Q: The target is a HotDog ACOT-type domain-containing protein from Chloroflexota, possibly just one domain of it: MIEPAAKRVAKSAVVMSQLMLPSDANPWGNVHGGSIMKLVDSAAGVVAIRHCRTRVVTARMDEMSFLEPVFIGNVVTLKASVNDTGRTSLEVGVRVEAEDLRSGRTWHVGSAYLIFVSLDDDGKPVTVPPLLSETPDEQRRRLGARDRRTRRQR

The binder is a 79-residue minibinder that starts as: SMSVSDLTEAAMKLLENNEPFYVVTDDGTEVFAIPNEDSGEVFVIVVSKDGNEKFKAIPASEVSEERVYEVLKELLAQQ

Predicted complex (target, then binder):
Amino acid sequence: MIEPAAKRVAKSAVVMSQLMLPSDANPWGNVHGGSIMKLVDSAAGVVAIRHCRTRVVTARMDEMSFLEPVFIGNVVTLKASVNDTGRTSLEVGVRVEAEDLRSGRTWHVGSAYLIFVSLDDDGKPVTVPPLLSETPDEQRRRLGARDRRTRRQR
Amino acid sequence: SMSVSDLTEAAMKLLENNEPFYVVTDDGTEVFAIPNEDSGEVFVIVVSKDGNEKFKAIPASEVSEERVYEVLKELLAQQ
């Protein structure tokens, strides 16, 4: 039996960008938080599937605080990577940034943390590959994930 | 054709043994209840036929037939 090799954070990471359209916003041009959260879940799902190479399901999503509004015509960029792994679950972090195309101004919209469970074809949880955190930022995100897990247990 | 009560009873039997529960209902909805040792929670997840996911985590200390019923009723009603 071959144990799965540890996988580098960068191997599954994704950067996704999308132009905000009128369908993403209310009539006054403010992009719905739900439209952004759907993109967040999609970006995090890509990361989780790349890491696990299995079906995954979202088991938890912590509430995201929106630090600044997003408008029609802004480009939203989602930067997602695995923060930490458990036995059959993993936490993916997503940083959301927005850009005003005419001025070039960018800003941090918020960050989200999602828990996925890896599943086999019968819907049974299966082990996830171990994570290799290489950079100081990756190691900090791992410690943050462990802190969030500890707080949930209380 | 399983009711929320039927789903709850079946899930509790497995959860009491620290085992995951999974079924697909007649309309193609998938229902999971997964104990997660890493966080000390049970994840309750409902995936509709079209792939829409609804989910809620229950701390293991709060797991009971009543709590699991409430969560399943809530998630299935959001379909």

Where do they meet?

A: All structures and binding effects here are computed, not measured, and may be mistaken. The binder's sheet lies against target strand residues, including V57 to M61, I115 and V117. Target loops supply R55, G86, R87, L119, D122, G123 and P125, and helices add D41, R149, R152 and Q153. Each variant is compared with the reference, the best design so far, and swap positions are always the binder's.

Q: Which way does binding move with I to Y at position 34 and F to Y at position 43?

A: Downward: it is predicted to deteriorate. On strand 2, Y34 keeps the isoleucine's contact with target P125 and adds V117. On strand 3, Y43 rests on target A59, I115 and V117, as F43 does. Binder E37 gains contact with target R87, while binder D38 loses its hydrogen bond to target S89. A hydroxyl may be unwelcome in that nonpolar patch, but neither swap is tested alone.

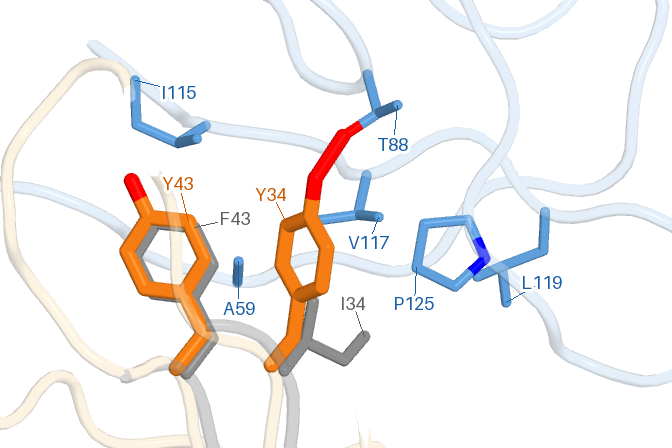
F43Y and I34Y near target A59, I115, V117 and P125, with old side chains gray, new ones orange and target residues blue. The close-ups each come from a single predicted structure, whose polar contacts are dashed; only those that persist from model to model count as bonds in the text.

Q: Would E to S at position 37 with G to N at position 40 compromise the binder's hold?

A: Unlikely; the hold is predicted to tighten. Loop residue E37 only grazes target R87 and Q153, and serine grazes just Q153. At the start of strand 3, N40 settles against Q153, which glycine hardly reaches. Binder S39 also meets target R149, though D38 loses its bond to S89. Closer contact with this polar helix may be what helps. The pair enters the reference together.

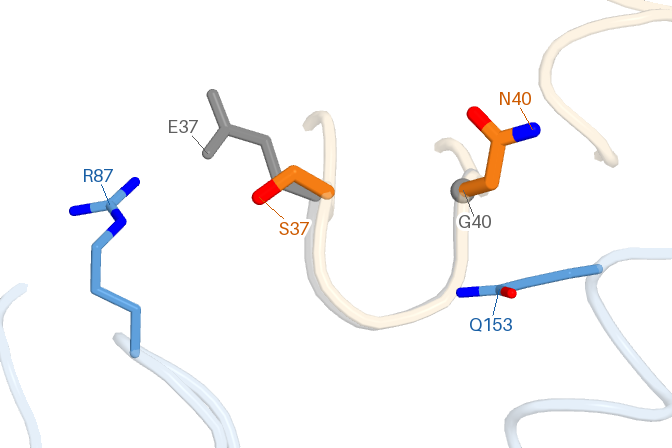
E37S and G40N beside target R87 and Q153.

Q: Is binding gained or reduced with I to D at position 34 and F to Y at position 55?

A: Greatly reduced, by prediction. In the reference, I34 touches target P125, and F55 on strand 4 lies across target T58, A59, R60 and M61. The variant has no reliable placement, so its contacts are unknown. Both swaps make a nonpolar contact residue more polar, and either could be responsible.

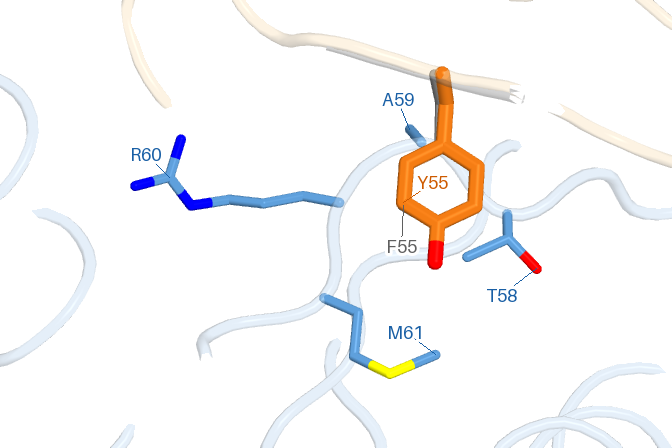
F55Y with target T58, A59, R60 and M61.

Q: What is the predicted effect of S to Y at position 39 with I to Q at position 45?

A: Negative, and strongly so. Beforehand, S39 in the loop touches target R149, and I45 on strand 3 covers target V57 and A59. Afterwards, the binder cannot be positioned with confidence. Tyrosine might crowd the helix, or glutamine might suit the nonpolar patch poorly.

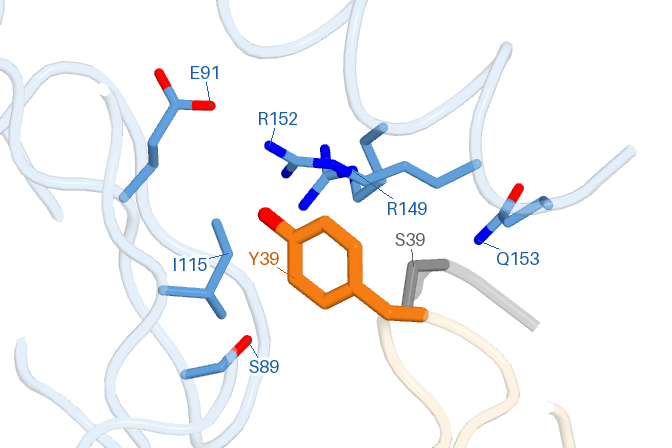
S39Y near target S89, R149, R152 and Q153.

Q: With N to E at position 36, would binding suffer?

A: No, it is expected to improve, and E36 is carried forward. This strand 2 residue hydrogen-bonds to target S89 as either asparagine or glutamate. Binder D38 actually loses contact with target G86 and a backbone bond to R149, so the contacts don't explain the gain. A negative charge may suit this arginine-rich region.

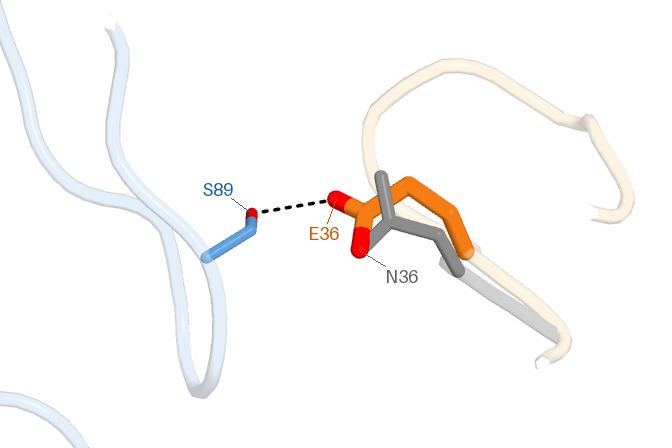
N36E next to target S89.

Q: What direction does binding take with I to T at position 45?

A: Downward, in the prediction. Threonine makes a hydrogen bond to the backbone of target T58 but gives up the isoleucine's packing on V57 and A59. That nonpolar cover seems worth more than the bond, which also fits the poor result for the variant containing Q45.

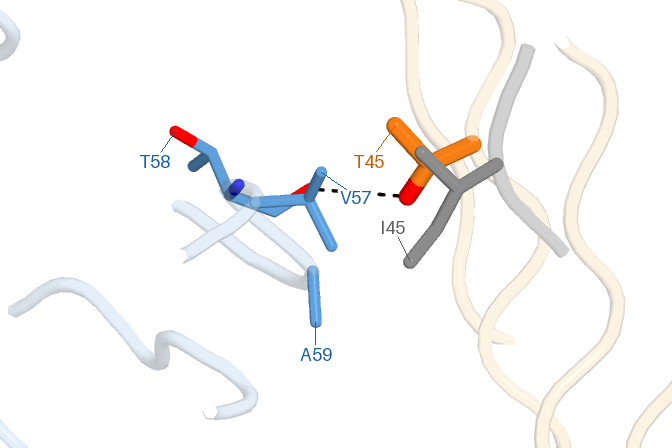
I45T against target V57, T58 and A59.

Q: Are Y to R at position 22 and N to K at position 52 likely to loosen the hold?

A: No, a tighter hold is predicted, and both join the reference. On strand 1, Y22 touches target D122 and G123. R22 keeps only G123 and comes near the like charge of target R55. Binder F32 loses target V57 and G123, and I34 loses a contact it has by now with V117. Position 52, on strand 4, has no lasting contact either way. Arginine might benefit from the acidic D122 nearby, but no salt bridge appears, and the contacts leave the gain unexplained.

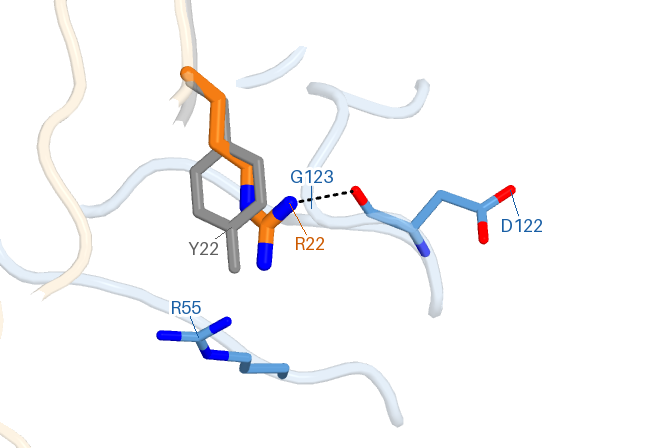
Y22R among target R55, D122 and G123.

Q: Does D to E at position 38 gain or reduce binding?

A: Neither; predicted binding is about unchanged, so D38 stays. Both acids hydrogen-bond from this loop to the backbone of target R87, and both bond to Q153 through their own backbone. The longer glutamate also touches G86 and R149, apparently to little benefit.

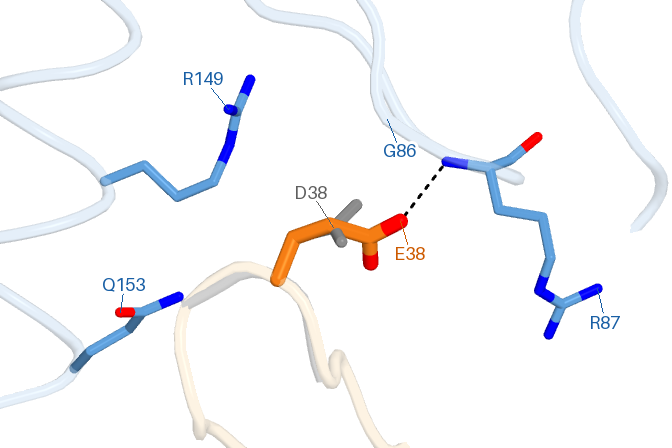
D38E with target G86, R87, R149 and Q153.

Q: How would you sum up L to K at position 14?

A: Neutral, as modelled, and it is not kept. Neither residue makes steady contact with the target from this spot on helix 1, which probably explains why the added charge matters so little.

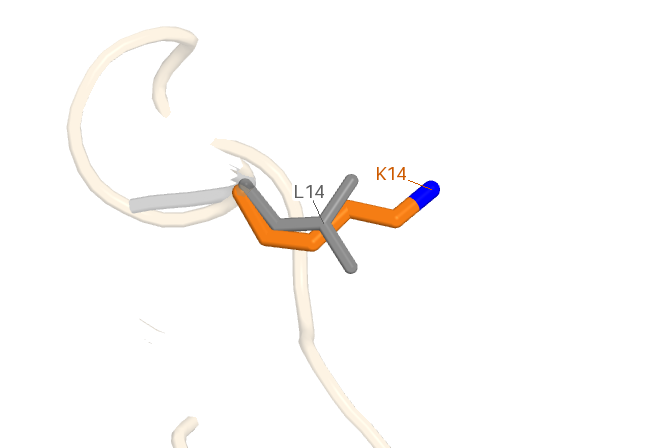
L14K, with no target residue close enough to draw.

Q: Would binding suffer from D to E at position 38 together with E to D at position 70?

A: No, it is predicted to hold about steady, and the reference stands. E38 preserves the bonds to target R87 and Q153 and adds contact with G86. Position 70, on helix 2, does not engage the target with either acid.

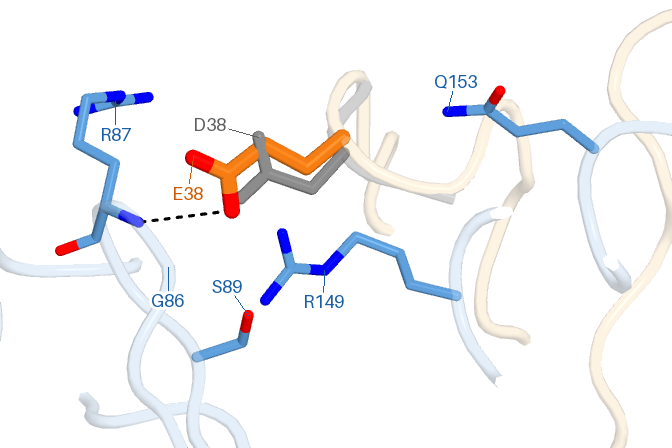
D38E near target G86, R87, S89, R149 and Q153.

Q: Where does binding go with R to K at position 22 and N to T at position 40?

A: Sharply downward, the prediction says. R22 touches target G123 and N40 touches Q153 in the reference, but the variant yields no trustworthy arrangement. Lysine keeps the charge while losing arginine's flat guanidinium group, and branched threonine may not adopt the backbone shapes that glycine and asparagine allow. Either could matter.

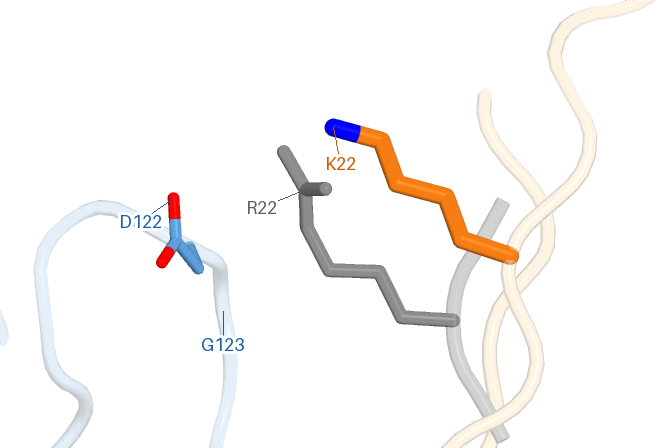
R22K beside target D122 and G123.

Q: Would S to T at position 64 compromise the hold?

A: Unlikely; the predicted hold is much the same, and S64 remains. This loop position has no steady target contact before or after. Binder N40 loses its contact with target Q153 without evident cost, so that contact may not be essential.

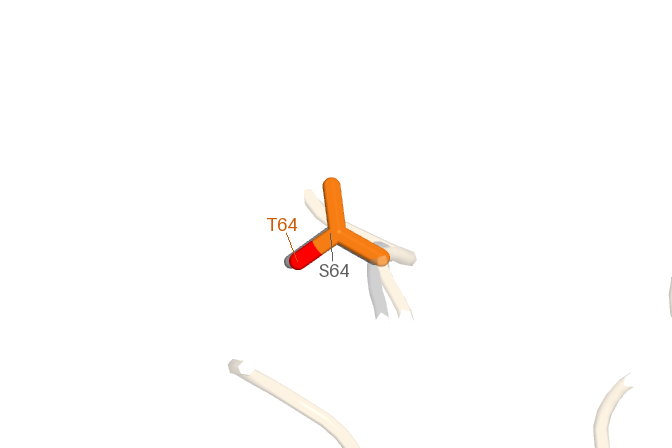
S64T, with no target residue near enough to show.

Q: Is binding gained or reduced with N to K at position 17 and D to E at position 38?

A: Neither, to judge by the prediction, so neither swap is kept. Position 17 on helix 1 stays out of steady contact. E38 again retains the bonds to target R87 and Q153 while reaching G86.

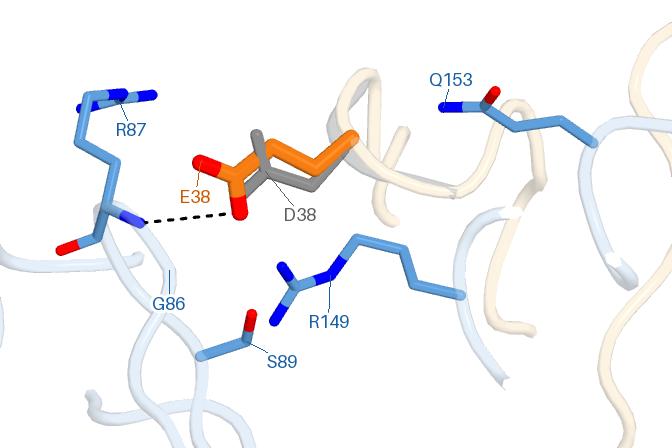
D38E alongside target G86, R87, S89, R149 and Q153.

Q: What does S to E at position 5 do to predicted binding?

A: Neutral, and the reference is unchanged. Neither side chain on helix 1 engages the target. Set beside E36, this suggests that any benefit of negative charge depends on where it sits.

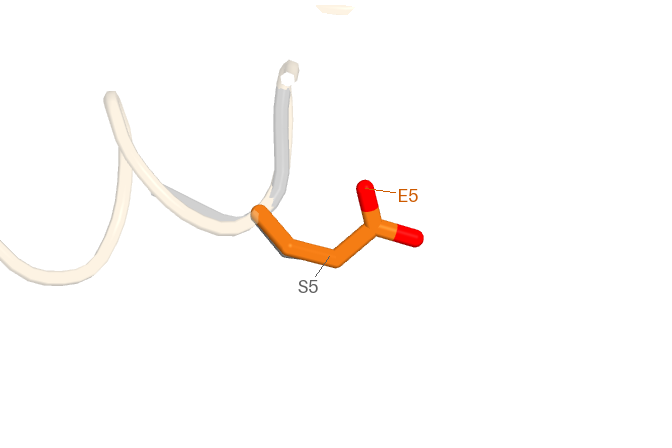
S5E, with no target residue within drawing range.

Q: If D became E at position 50, would binding suffer?

A: No, it is expected to stay about level, and D50 is retained. The swap keeps the charge in a loop with no persistent target contact.

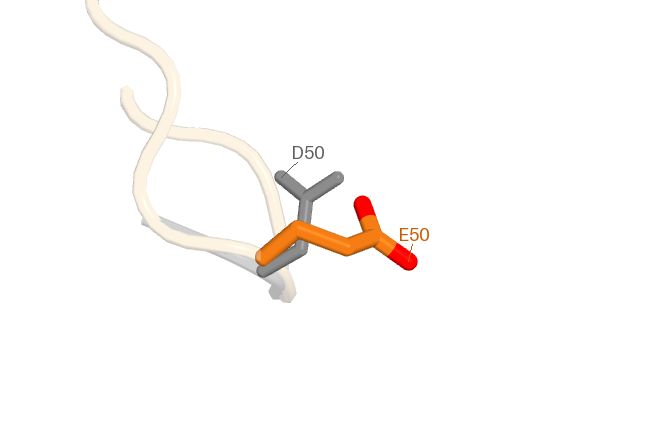
D50E, with no target residue close enough to appear.

Q: Which way does binding shift with R to Y at position 22 and D to E at position 38?

A: Downward, as computed, so the reference stands. Y22 touches target D122 as well as G123 and removes the like-charge pairing with R55. Binder F32 regains V57 and G123, and I34 regains V117. E38 keeps the bonds to R87 and Q153 and adds G86 and R149. Since D38E alone is neutral, losing arginine is the likelier cause, though the richer contacts don't show why.

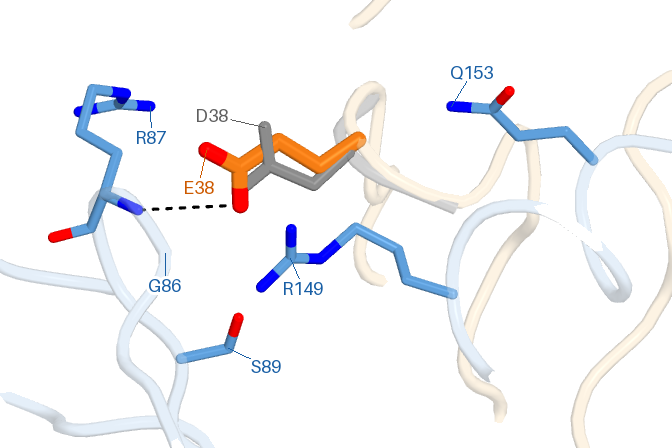
D38E with nearby target G86, R87, S89, R149 and Q153.

Q: Which design comes out best?

A: The one carrying Y22R, N36E, E37S, G40N and N52K. It is predicted to bind far better than the start, with a confidently modelled interface: SMSVSDLTEAAMKLLENNEPFRVVTDDGTEVFAIPESDSNEVFVIVVSKDGKEKFKAIPASEVSEERVYEVLKELLAQQ

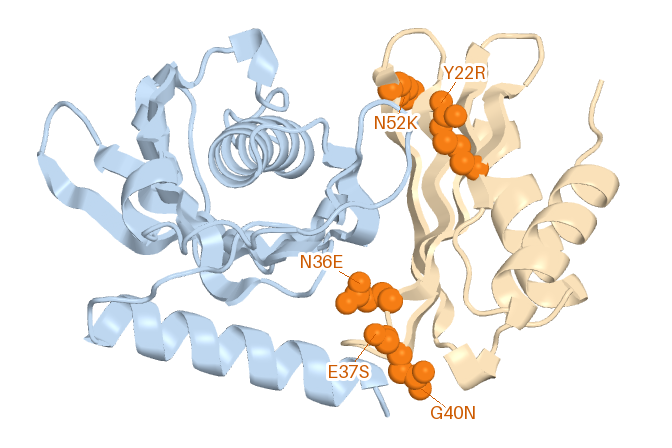
The whole final complex, target pale blue and binder pale orange, with side chains that differ from the start as orange spheres.

Q: What does this target want from a binder?

A: The predictions favor a nonpolar sheet face: binder F43 on target A59, I115 and V117, I45 on V57 and A59, and F55 across T58 to M61. Binder F32 covers target L119, while P20 and I34 meet P125.

Around that face they favor acids. Binder E30 and E41 form salt bridges with target R55 and R60, and E53 hydrogen-bonds to T58, although none of these three is varied. Glutamate beats asparagine at binder position 36, facing target S89, and either acid serves at 38. Arginine appears preferable at 22, and S37 with N40 is favored as a pair near target Q153.

They disfavor trading the packing of I45 for a polar side chain. More polar residues at 34, 43 and 55, tyrosine at 39, and K22 with T40 also warrant caution, though each is seen only in a double swap. Changes away from the interface mostly leave predicted binding alone, and extra contacts do not by themselves make a better design.